# Antibody Fv variants against a Stenotrophomonas DUF2635 protein

The target is a DUF2635 domain-containing protein from Stenotrophomonas, possibly just one domain of it.

Target sequence: MNTAFLVPRKGLTVLQPRSAKNPTPVPLPAEGATVPLTSYWRRRLAVGDVVHSPPPKAAKTTITDKTGE

Starting Fv, numbered sequentially along each chain: VH: EVQLVESGGGLVQPGGSLRLSCATSGYTFTTHTLHWMRQAPGKGLEWVAGIIPKDGYISHNQRFMDRFTISVDKSTSTAYMQMNSLRAEDTAVYYCAREPPPGRSPGSDNNGVWGQGTLVTVSS VL: DIQMTQSPSSLSASVGDRVTITCRASQDISQQLNWYQQKPGKAPKLLIYYADSLQSGVPSRFSGSGSGTDYTLTISSLQPEDFATYYCQQDYDDVLTFGQGTKVEIK

This is the structural model for those sequences.
Amino acid sequence: MNTAFLVPRKGLTVLQPRSAKNPTPVPLPAEGATVPLTSYWRRRLAVGDVVHSPPPKAAKTTITDKTGE
Amino acid sequence: EVQLVESGGGLVQPGGSLRLSCATSGYTFTTHTLHWMRQAPGKGLEWVAGIIPKDGYISHNQRFMDRFTISVDKSTSTAYMQMNSLRAEDTAVYYCAREPPPGRSPGSDNNGVWGQGTLVTVSS
Amino acid sequence: DIQMTQSPSSLSASVGDRVTITCRASQDISQQLNWYQQKPGKAPKLLIYYADSLQSGVPSRFSGSGSGTDYTLTISSLQPEDFATYYCQQDYDDVLTFGQGTKVEIK
């Protein structure tokens, strides 16, 4: 599955997709997260709600974990 | 106020063509996906096509893709649908609609908005 | 294409009744489901988007719920202005599909 590290557009909160396993809506972190490039995320990219960003350097310290599903 | 206004409907003979327009105002045109929907008399809603104005990405209902083509003009904030080879069964009210953006938080211009529709009648 | 099946196709109800309309998708649509109300001669009006988010200006008697493949529109206390046809519609992928509609009629 193709993935991308995405951040929300400045000043916008973008919710992650909900599923049966994760029914509570969780925002995409302001600092970004790696997400699968599904139709949902491709459309958020295409309208500019999220943008590509270089991911933070791989964490070995107290960097906030990225949010998946 | 966000407004979408369709125009270009009318009476046309089978085999004819029409170009529908959807003039938008009250929001930044590139921040939302637009769709064309239709509703034949006494029937349910049917999706025709969608376009993302920012990059021009188009999705089509395969039933129509050989005859109907959609486009946008970003400089005028207007979407278009060119309908060719029209048939009697294409008689319908045609709507344009701005998609409610999935996942965008409340208060971030997240309303879905439909135009009033334009009637296309295909008849001899 | 993702198929959307509404039930019932029609119902009769009285003012004050609790009304429930269901919508089943042919696959998991991650709550990317909208509900519309349409009155004769009018454009459809968005009621609920993202399965359970109320569109601005829609009365709080309307609510949406569900996950996965199964979704519900509820009208908690039916009002005279609620007699209309209701449609569900998925926007999970970029090929959109509607349910067949549910007509809510006066008993």
């Amino acid at each position: 599955m193709n993935t991308a590290f995405l951040v929300p557009r400045k000043g916008l909160t973008v919710l992650q997709p909900r599923s049966a396993k994760n029914p509570t809506p969780v925002p995409l972190p302001a600092e970004g997260a790696t997400v699968p490039l599904t139709s949902y995320w491709r459309r958020r990219l295409a309208v500019g709600d999220v943008v590509h960003s270089p991911p933070p350097k791989a964490a070995k310290t107290t960097i906030t974990d990225k949010t998946g599903e | 106020e966000v407004q979408l206004v369709e125009s270009g409907g009318g009476l046309v003979q089978p085999g004819g063509s029409l170009r529908l327009s959807c003039a938008t105002s009250g929001y930044t045109f590139t921040t939302h996906t637009l769709h064309w929907m239709r509703q034949a008399p006494g029937k349910g809603l049917e999706w025709v096509a969608g376009i993302i104005p920012k990059d021009g990405y188009i999705s089509h209902n395969q039933r129509f893709m050989d005859r109907f083509t959609i486009s946008v003009d970003k400089s005028t904030s207007t979407a278009y649908m060119q309908m060719n080879s029209l048939r009697a069964e294409d008689t319908a009210v045609y709507y344009c609609a701005r998609e409610p953006p999935p996942g965008r938080s409340p208060g971030s211009d997240n309303n879905g908005v439909w135009g009033q529709g334009t009637l296309v009648t295909v008849s001899s | 294409d993702i198929q959307m099946t509404q039930s019932p196709s029609s119902l009769s109800a009285s003012v004050g009744d609790r009304v429930t309309i269901t919508c089943r998708a042919s696959q998991d649509i991650s709550q990317q489901l909208n509900w519309y109300q349409q009155k004769p001669g009018k454009a459809p009006k968005l009621l609920i988007y993202y399965a359970d988010s109320l569109q601005s200006g829609v009365p709080s008697r309307f609510s949406g719920s569900g996950s996965g493949t199964d979704y519900t529109l509820t009208i908690s206390s039916l009002q005279p202005e609620d007699f209309a046809t209701y449609y569900c519609q998925q926007d999970y992928d970029d090929v959109l599909t509607f349910g067949q509609g549910t007509k809510v009629e006066i008993k």

All structures and effects here come from a prediction model rather than from measurement, and real binding may differ.

## 1. VH P101V/N110R

In CDR-H3, VH P101 grazes the target's R44 and D49, while VH N110 has no steady contact. Here the pair is predicted to raise binding greatly, and it becomes the running best.

VH V101 also brushes target V47, and VH R110 makes no steady contact. Nearby, the VH P102 backbone gains a hydrogen bond to target R44, although VH E99 loses its salt bridge to that residue. Removing a rigid proline may let the loop settle better, but neither change is tested alone.

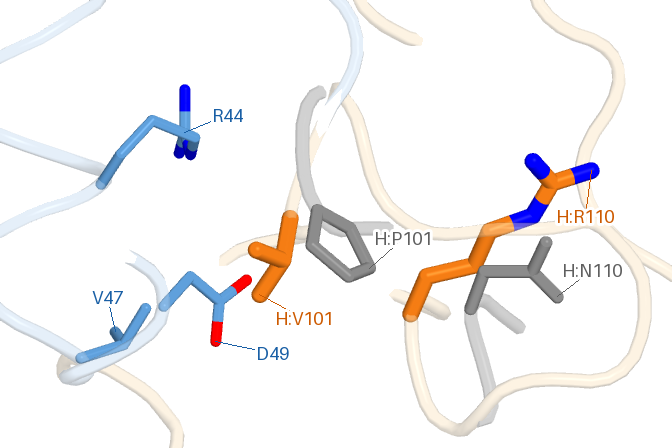
VH P101V/N110R near target R44, V47 and D49, with old side chains gray, new ones orange and target residues blue. Dashes in these pictures mark polar contacts in a single prediction; the text follows the consensus of the predictions, so the two can differ.

## 2. VH E99D/P102F

VH E99 forms a salt bridge with R43 in the target's helix, and VH P102 rests against and hydrogen-bonds to target R44. With E99D/P102F, the modelled complex seems far more loosely bound.

The model cannot place this variant reliably, so contacts offer no explanation. Aspartate may be too short for the bridge, or phenylalanine may disturb the loop.

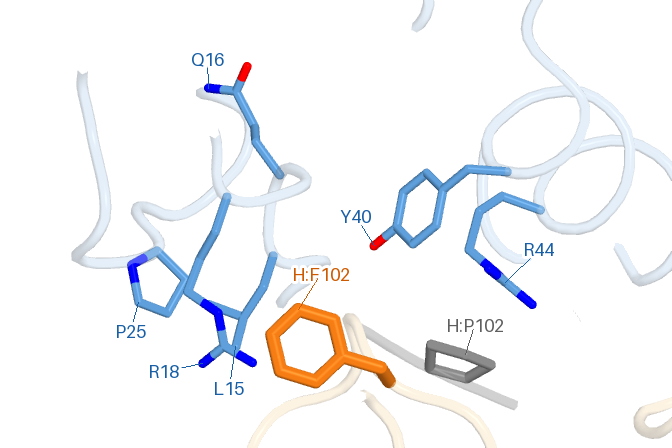
VH P102F with target L15, Y40, R44 and neighbors.

## 3. VL A51I/Y92G

VL A51 in CDR-L2 grazes target R18. VL Y92 in CDR-L3 lies against target S39 and hydrogen-bonds to it through its backbone. With A51I/Y92G applied, predicted binding is sharply reduced.

VL I51 has no steady contact, VL G92 only skims S39, and VL Q32 loses its hydrogen bonds to target S39 and Y40. A large side chain at VL 92 may help support this patch.

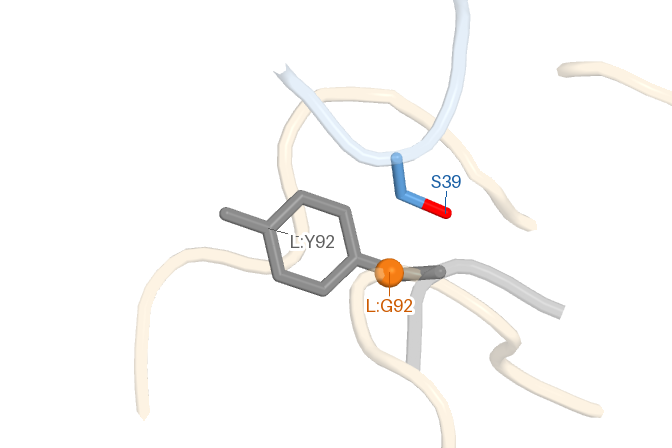
VL Y92G beside target S39.

## 4. VH G103S/R104V

VH G103 pairs backbone to backbone with L15 in a target loop, and VH R104 forms a salt bridge with target D49. Carrying G103S/R104V, the binder is expected to bind far worse than the running best.

The pose shifts and both interactions disappear. VH S103 meets target L12 and V14, while VH V104 pairs with the backbone of target T13. CDR-H3 seems to slip along the target loop, and the new contacts apparently do not compensate.

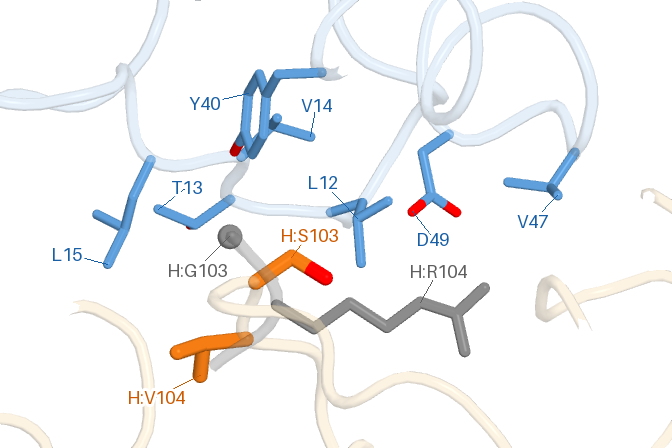
VH G103S/R104V with target L12 to L15, D49 and neighbors.

## 5. VH K54Y and VL L96Y

VH K54 in CDR-H2 lies against target V47 and G48, and VL L96 in CDR-L3 grazes target R43. The binder bearing these changes is predicted to engage the target far less tightly than the running best does.

VH Y54 moves to target A46 and VL Y96 hydrogen-bonds to R43. CDR-H2 picks up target R42, but CDR-H3 loses backbone bonds to target L15 and R44. The added bulk may push the Fv into a poorer pose.

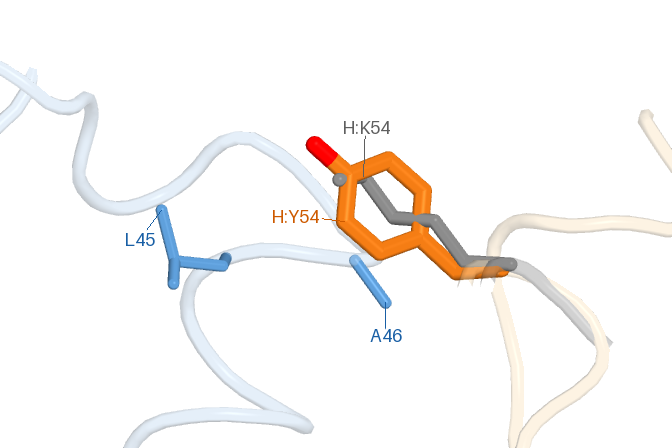
VH K54Y near target L45 and A46, with the old binder overlaid on the new pose.

## 6. VH G103I and VL D93E

VH G103 pairs with target L15, and the VL D93 backbone hydrogen-bonds to target R43. Judged against the running best, this variant's predicted hold is much looser.

Both bonds vanish as the pose shifts. VH I103 contacts target L12, V14 and D49, while VL E93 only brushes target S39 and R43. A branched residue may disfavor the backbone shape that glycine allows.

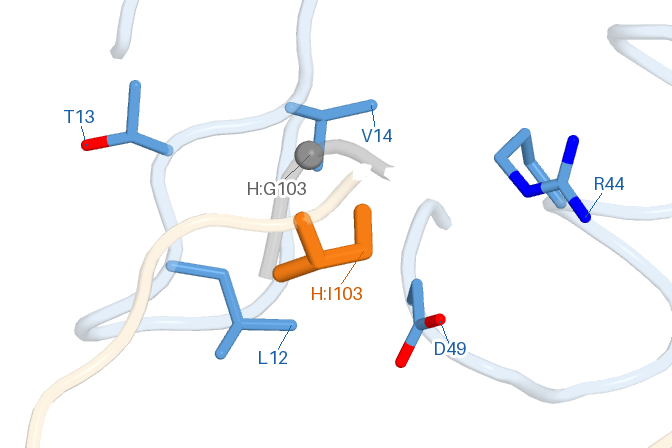
VH G103I with target L12, V14, D49 and neighbors, the old binder overlaid on the new pose.

## 7. VH T31V and VL D52G

VH T31 in CDR-H1 grazes target V47, and VL D52 in CDR-L2 forms a salt bridge with target R18. Here the changes lower computed binding greatly.

VH V31 sits more closely against V47, but VL G52 has no steady contact. The pose shifts, breaking the CDR-H3 backbone bonds to target L15 and R44. Leaving R18 without this polar partner may contribute.

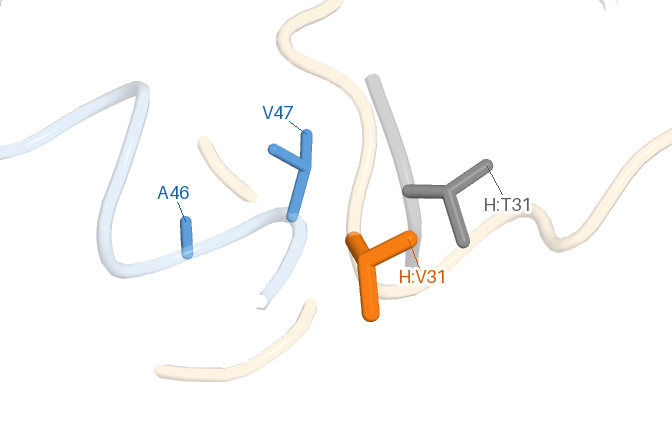
VH T31V near target A46 and V47, with the old binder overlaid on the new pose.

## 8. VH T31M/T33L

Both CDR-H1 threonines lightly touch target V47, and VH T33 also grazes target A46. With T31M/T33L, the modelled complex seems more tightly bound, and this becomes the running best.

VH L33 nestles against target R43 and V47, while VH M31 skims target R9, V47 and D49. The VL D93 bond to R43 is lost. Leucine plausibly suits the valine and the nonpolar stem of the arginine, though either change could account for the gain.

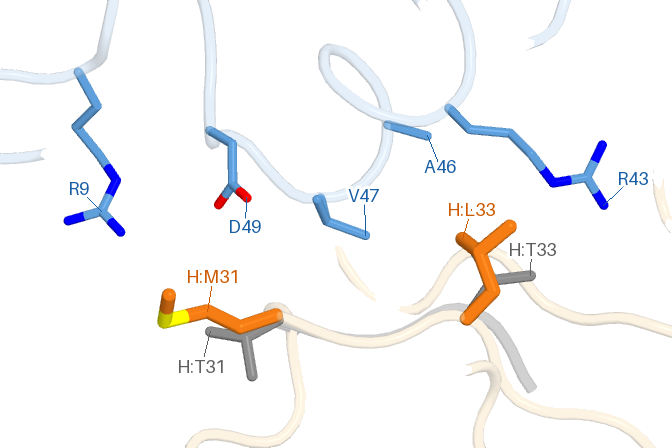
VH T31M/T33L with target R9, R43, A46, V47 and D49.

## 9. VH G103I and VL L96R

VH G103 still pairs with target L15, and VL L96 grazes target R43. With these changes applied, binding is predicted to be reduced.

In a shifted pose, VH I103 has no steady contact and VH R104 loses its bridge to target D49, which VH R110 takes up. VL R96 hydrogen-bonds to target S39 but sits close to R43. Both charge repulsion and the lost backbone pairing may count against it.

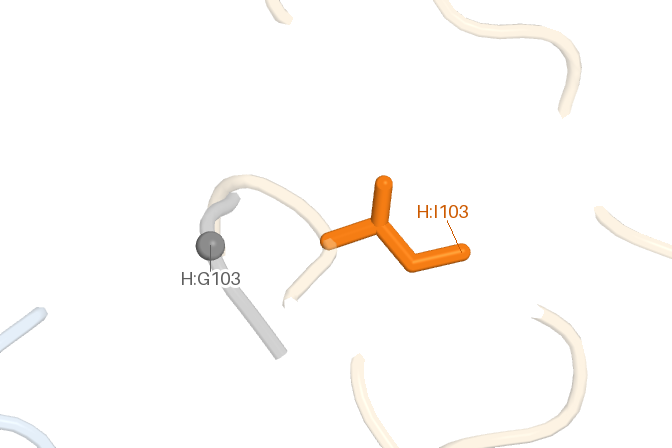
VH G103I, with the old binder overlaid on the new pose and no target residue near enough to draw.

## 10. VH E99R/V101W

VH E99 lies against target R43 and forms a salt bridge with it, while VH V101 grazes target R44, V47 and D49. Carrying E99R/V101W, the binder is expected to bind far worse than the running best.

VH W101 contacts R43, R44 and V47 and hydrogen-bonds to D49, but VH R99 puts a positive charge beside R43. VL also loses bonds to target S39. Repulsion probably outweighs the extra packing, although tryptophan may itself crowd the site.

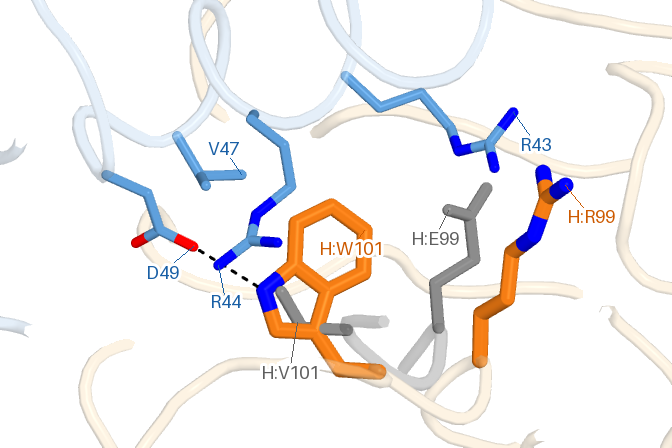
VH E99R/V101W with target R43, R44, V47 and D49.

## 11. VL Y50L/Y92F

VL Y50 rests against target Y40, and VL Y92 contacts target S39. The binder bearing Y50L/Y92F is predicted to engage the target much less tightly than the running best does.

VL L50 merely brushes target R18. VL F92 keeps the backbone bond to S39 but not the packing, and VL Q32 loses its bond to S39. Leucine may be a poor substitute for a ring beside Y40, and the missing hydroxyl at VL 92 could also matter.

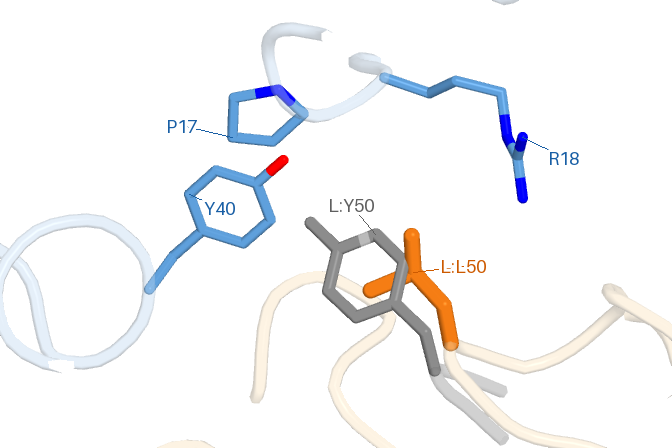
VL Y50L with target P17, R18 and Y40.

## 12. VH R104Y and VL Q32V

VH R104 bridges to target D49, and VL Q32 in CDR-L1 hydrogen-bonds to target S39 and the backbone of target Y40. Judged against the running best, this variant's computed hold is far looser.

The pose shifts, VH Y104 pairs with the backbone of target T13, and VL V32 only skims Y40. Tyrosine lacks the charge and valine the amide that the old interactions use, which likely explains the drop.

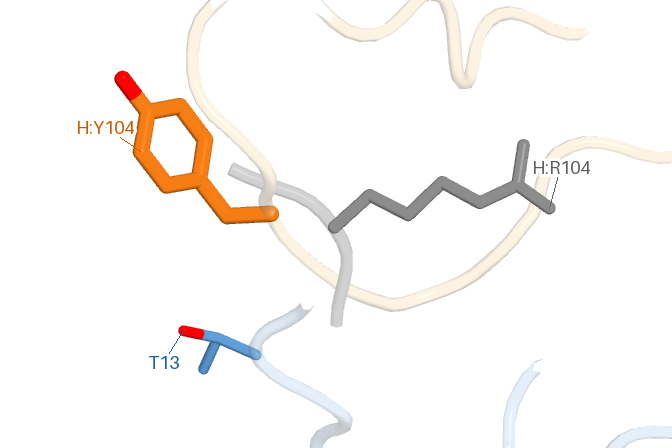
VH R104Y beside target T13, with the old binder overlaid on the new pose.

## 13. VH T30D/G103N

VH T30 in CDR-H1 grazes target A46 and V47, and VH G103 pairs with target L15. Here T30D/G103N is predicted to lower binding greatly.

VH D30 keeps the same light contacts. VH N103 retains the L15 pairing and adds packing and a hydrogen bond with target Y40, though VH P102 loses its bond to target R44. The contacts do not readily explain so large a drop.

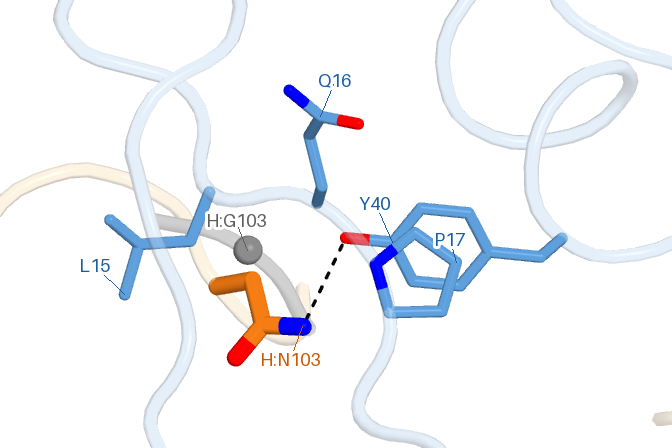
VH G103N with target L15, Q16, P17 and Y40.

## 14. VH E99T/S105E

VH E99 bridges to target R43, and VH S105 in CDR-H3 grazes target T13. With E99T/S105E, the modelled complex seems much more loosely bound.

VH E105 sits against T13, but VH T99 has no steady contact. Losing the salt bridge is the likelier cause, since threonine has neither the charge nor the reach of glutamate.

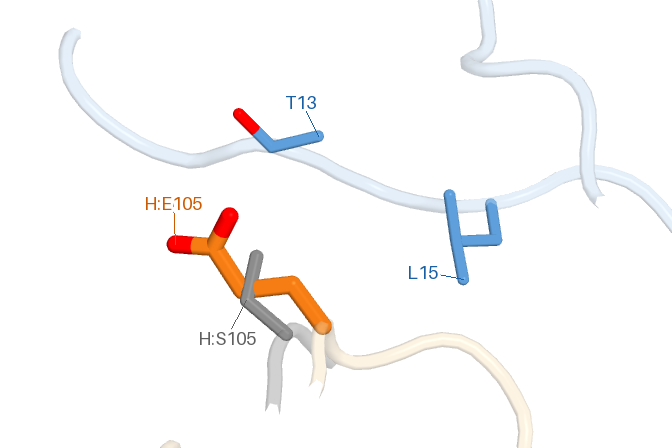
VH S105E with target T13 and L15.

## 15. VH T30P and VL D52S

VH T30 grazes target A46 and V47, and VL D52 bridges to target R18. With these changes applied, predicted binding is roughly maintained, and the running best stays as it is.

VH P30 keeps the light contacts, and VL S52 hydrogen-bonds to R18. Together with the glycine in variant 7, this suggests that a polar partner for R18 matters more than a charge.

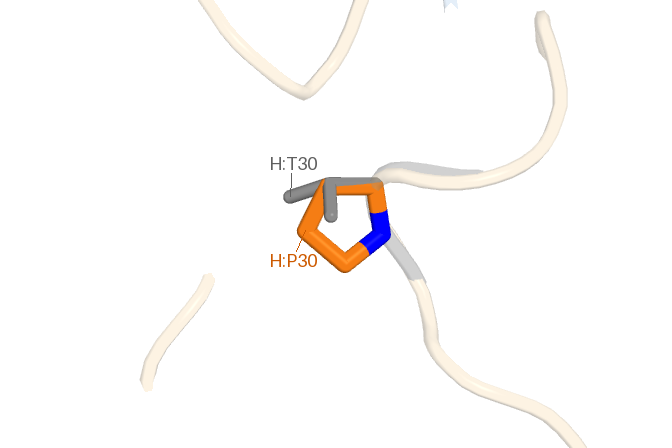
VH T30P, with no target residue near enough to draw.

## 16. VH L33T/S105V

VH L33 lies against target R43 and V47, and VH S105 grazes target T13. Carrying L33T/S105V, the binder is expected to bind about like the running best, which it does not replace.

VH T33 only brushes V47, while VH V105 settles against target T13 and L15 and VL D93 regains its backbone bond to R43. These gains may offset the lost packing, or leucine may simply contribute little.

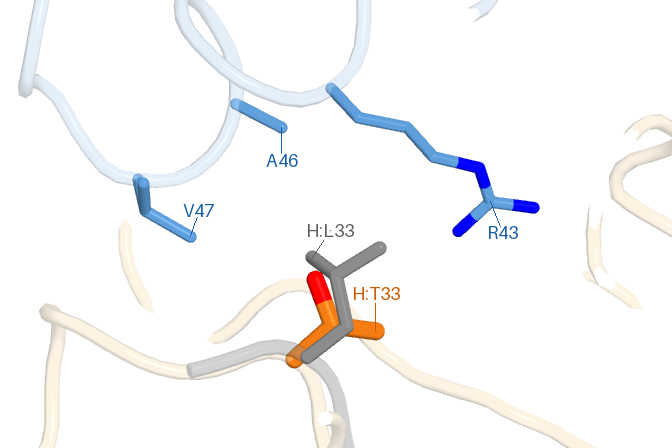
VH L33T with target R43, A46 and V47.

## The resulting design

The overall best is variant 8, carrying VH T31M/T33L/P101V/N110R with VL unchanged. It is predicted to bind far better than the start, with moderate confidence in the modelled interface.

Final sequence: VH: EVQLVESGGGLVQPGGSLRLSCATSGYTFTMHLLHWMRQAPGKGLEWVAGIIPKDGYISHNQRFMDRFTISVDKSTSTAYMQMNSLRAEDTAVYYCAREPVPGRSPGSDRNGVWGQGTLVTVSS VL: DIQMTQSPSSLSASVGDRVTITCRASQDISQQLNWYQQKPGKAPKLLIYYADSLQSGVPSRFSGSGSGTDYTLTISSLQPEDFATYYCQQDYDDVLTFGQGTKVEIK

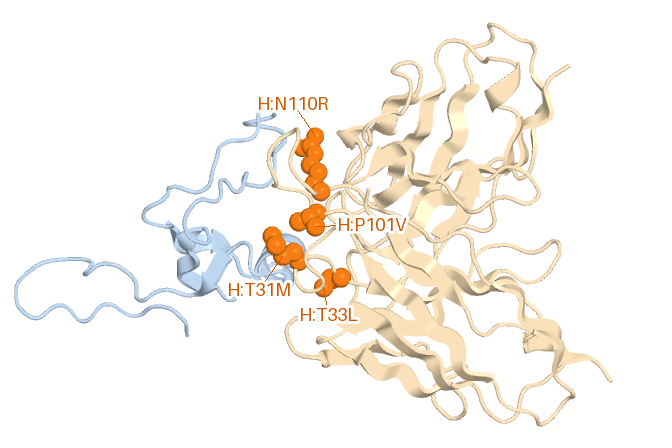
The whole final complex, with the target pale blue, the binder pale orange and side chains that differ from the start as orange spheres.

## What the predictions favor

Because every change comes paired with another, preferences at single positions are inferences.

In CDR-H3, the predictions favor glutamate at VH 99 facing target R43, arginine at VH 104 facing target D49, and proline and glycine at VH 102 and 103, whose backbones bond to target R44 and L15. VH V101 and R110 arrive together with the largest predicted gain. Around target A46, V47 and G48, the favored arrangement keeps VH I52 and K54 and adds nonpolar residues at VH 31 and 33, although threonine at VH 33 is tolerated alongside VH V105.

On VL, the predictions favor Q32 for hydrogen bonds to target S39 and Y40, tyrosines at 50 and 92 to cover that same patch, and aspartate or serine at 52 for target R18. The VL D91 backbone also holds target R43.

They disfavor positive charge near target R43, every side chain tried at VH 103, and bulkier residues at VL 96. New contacts generally fail to improve predicted binding when they come at the cost of these salt bridges and backbone bonds.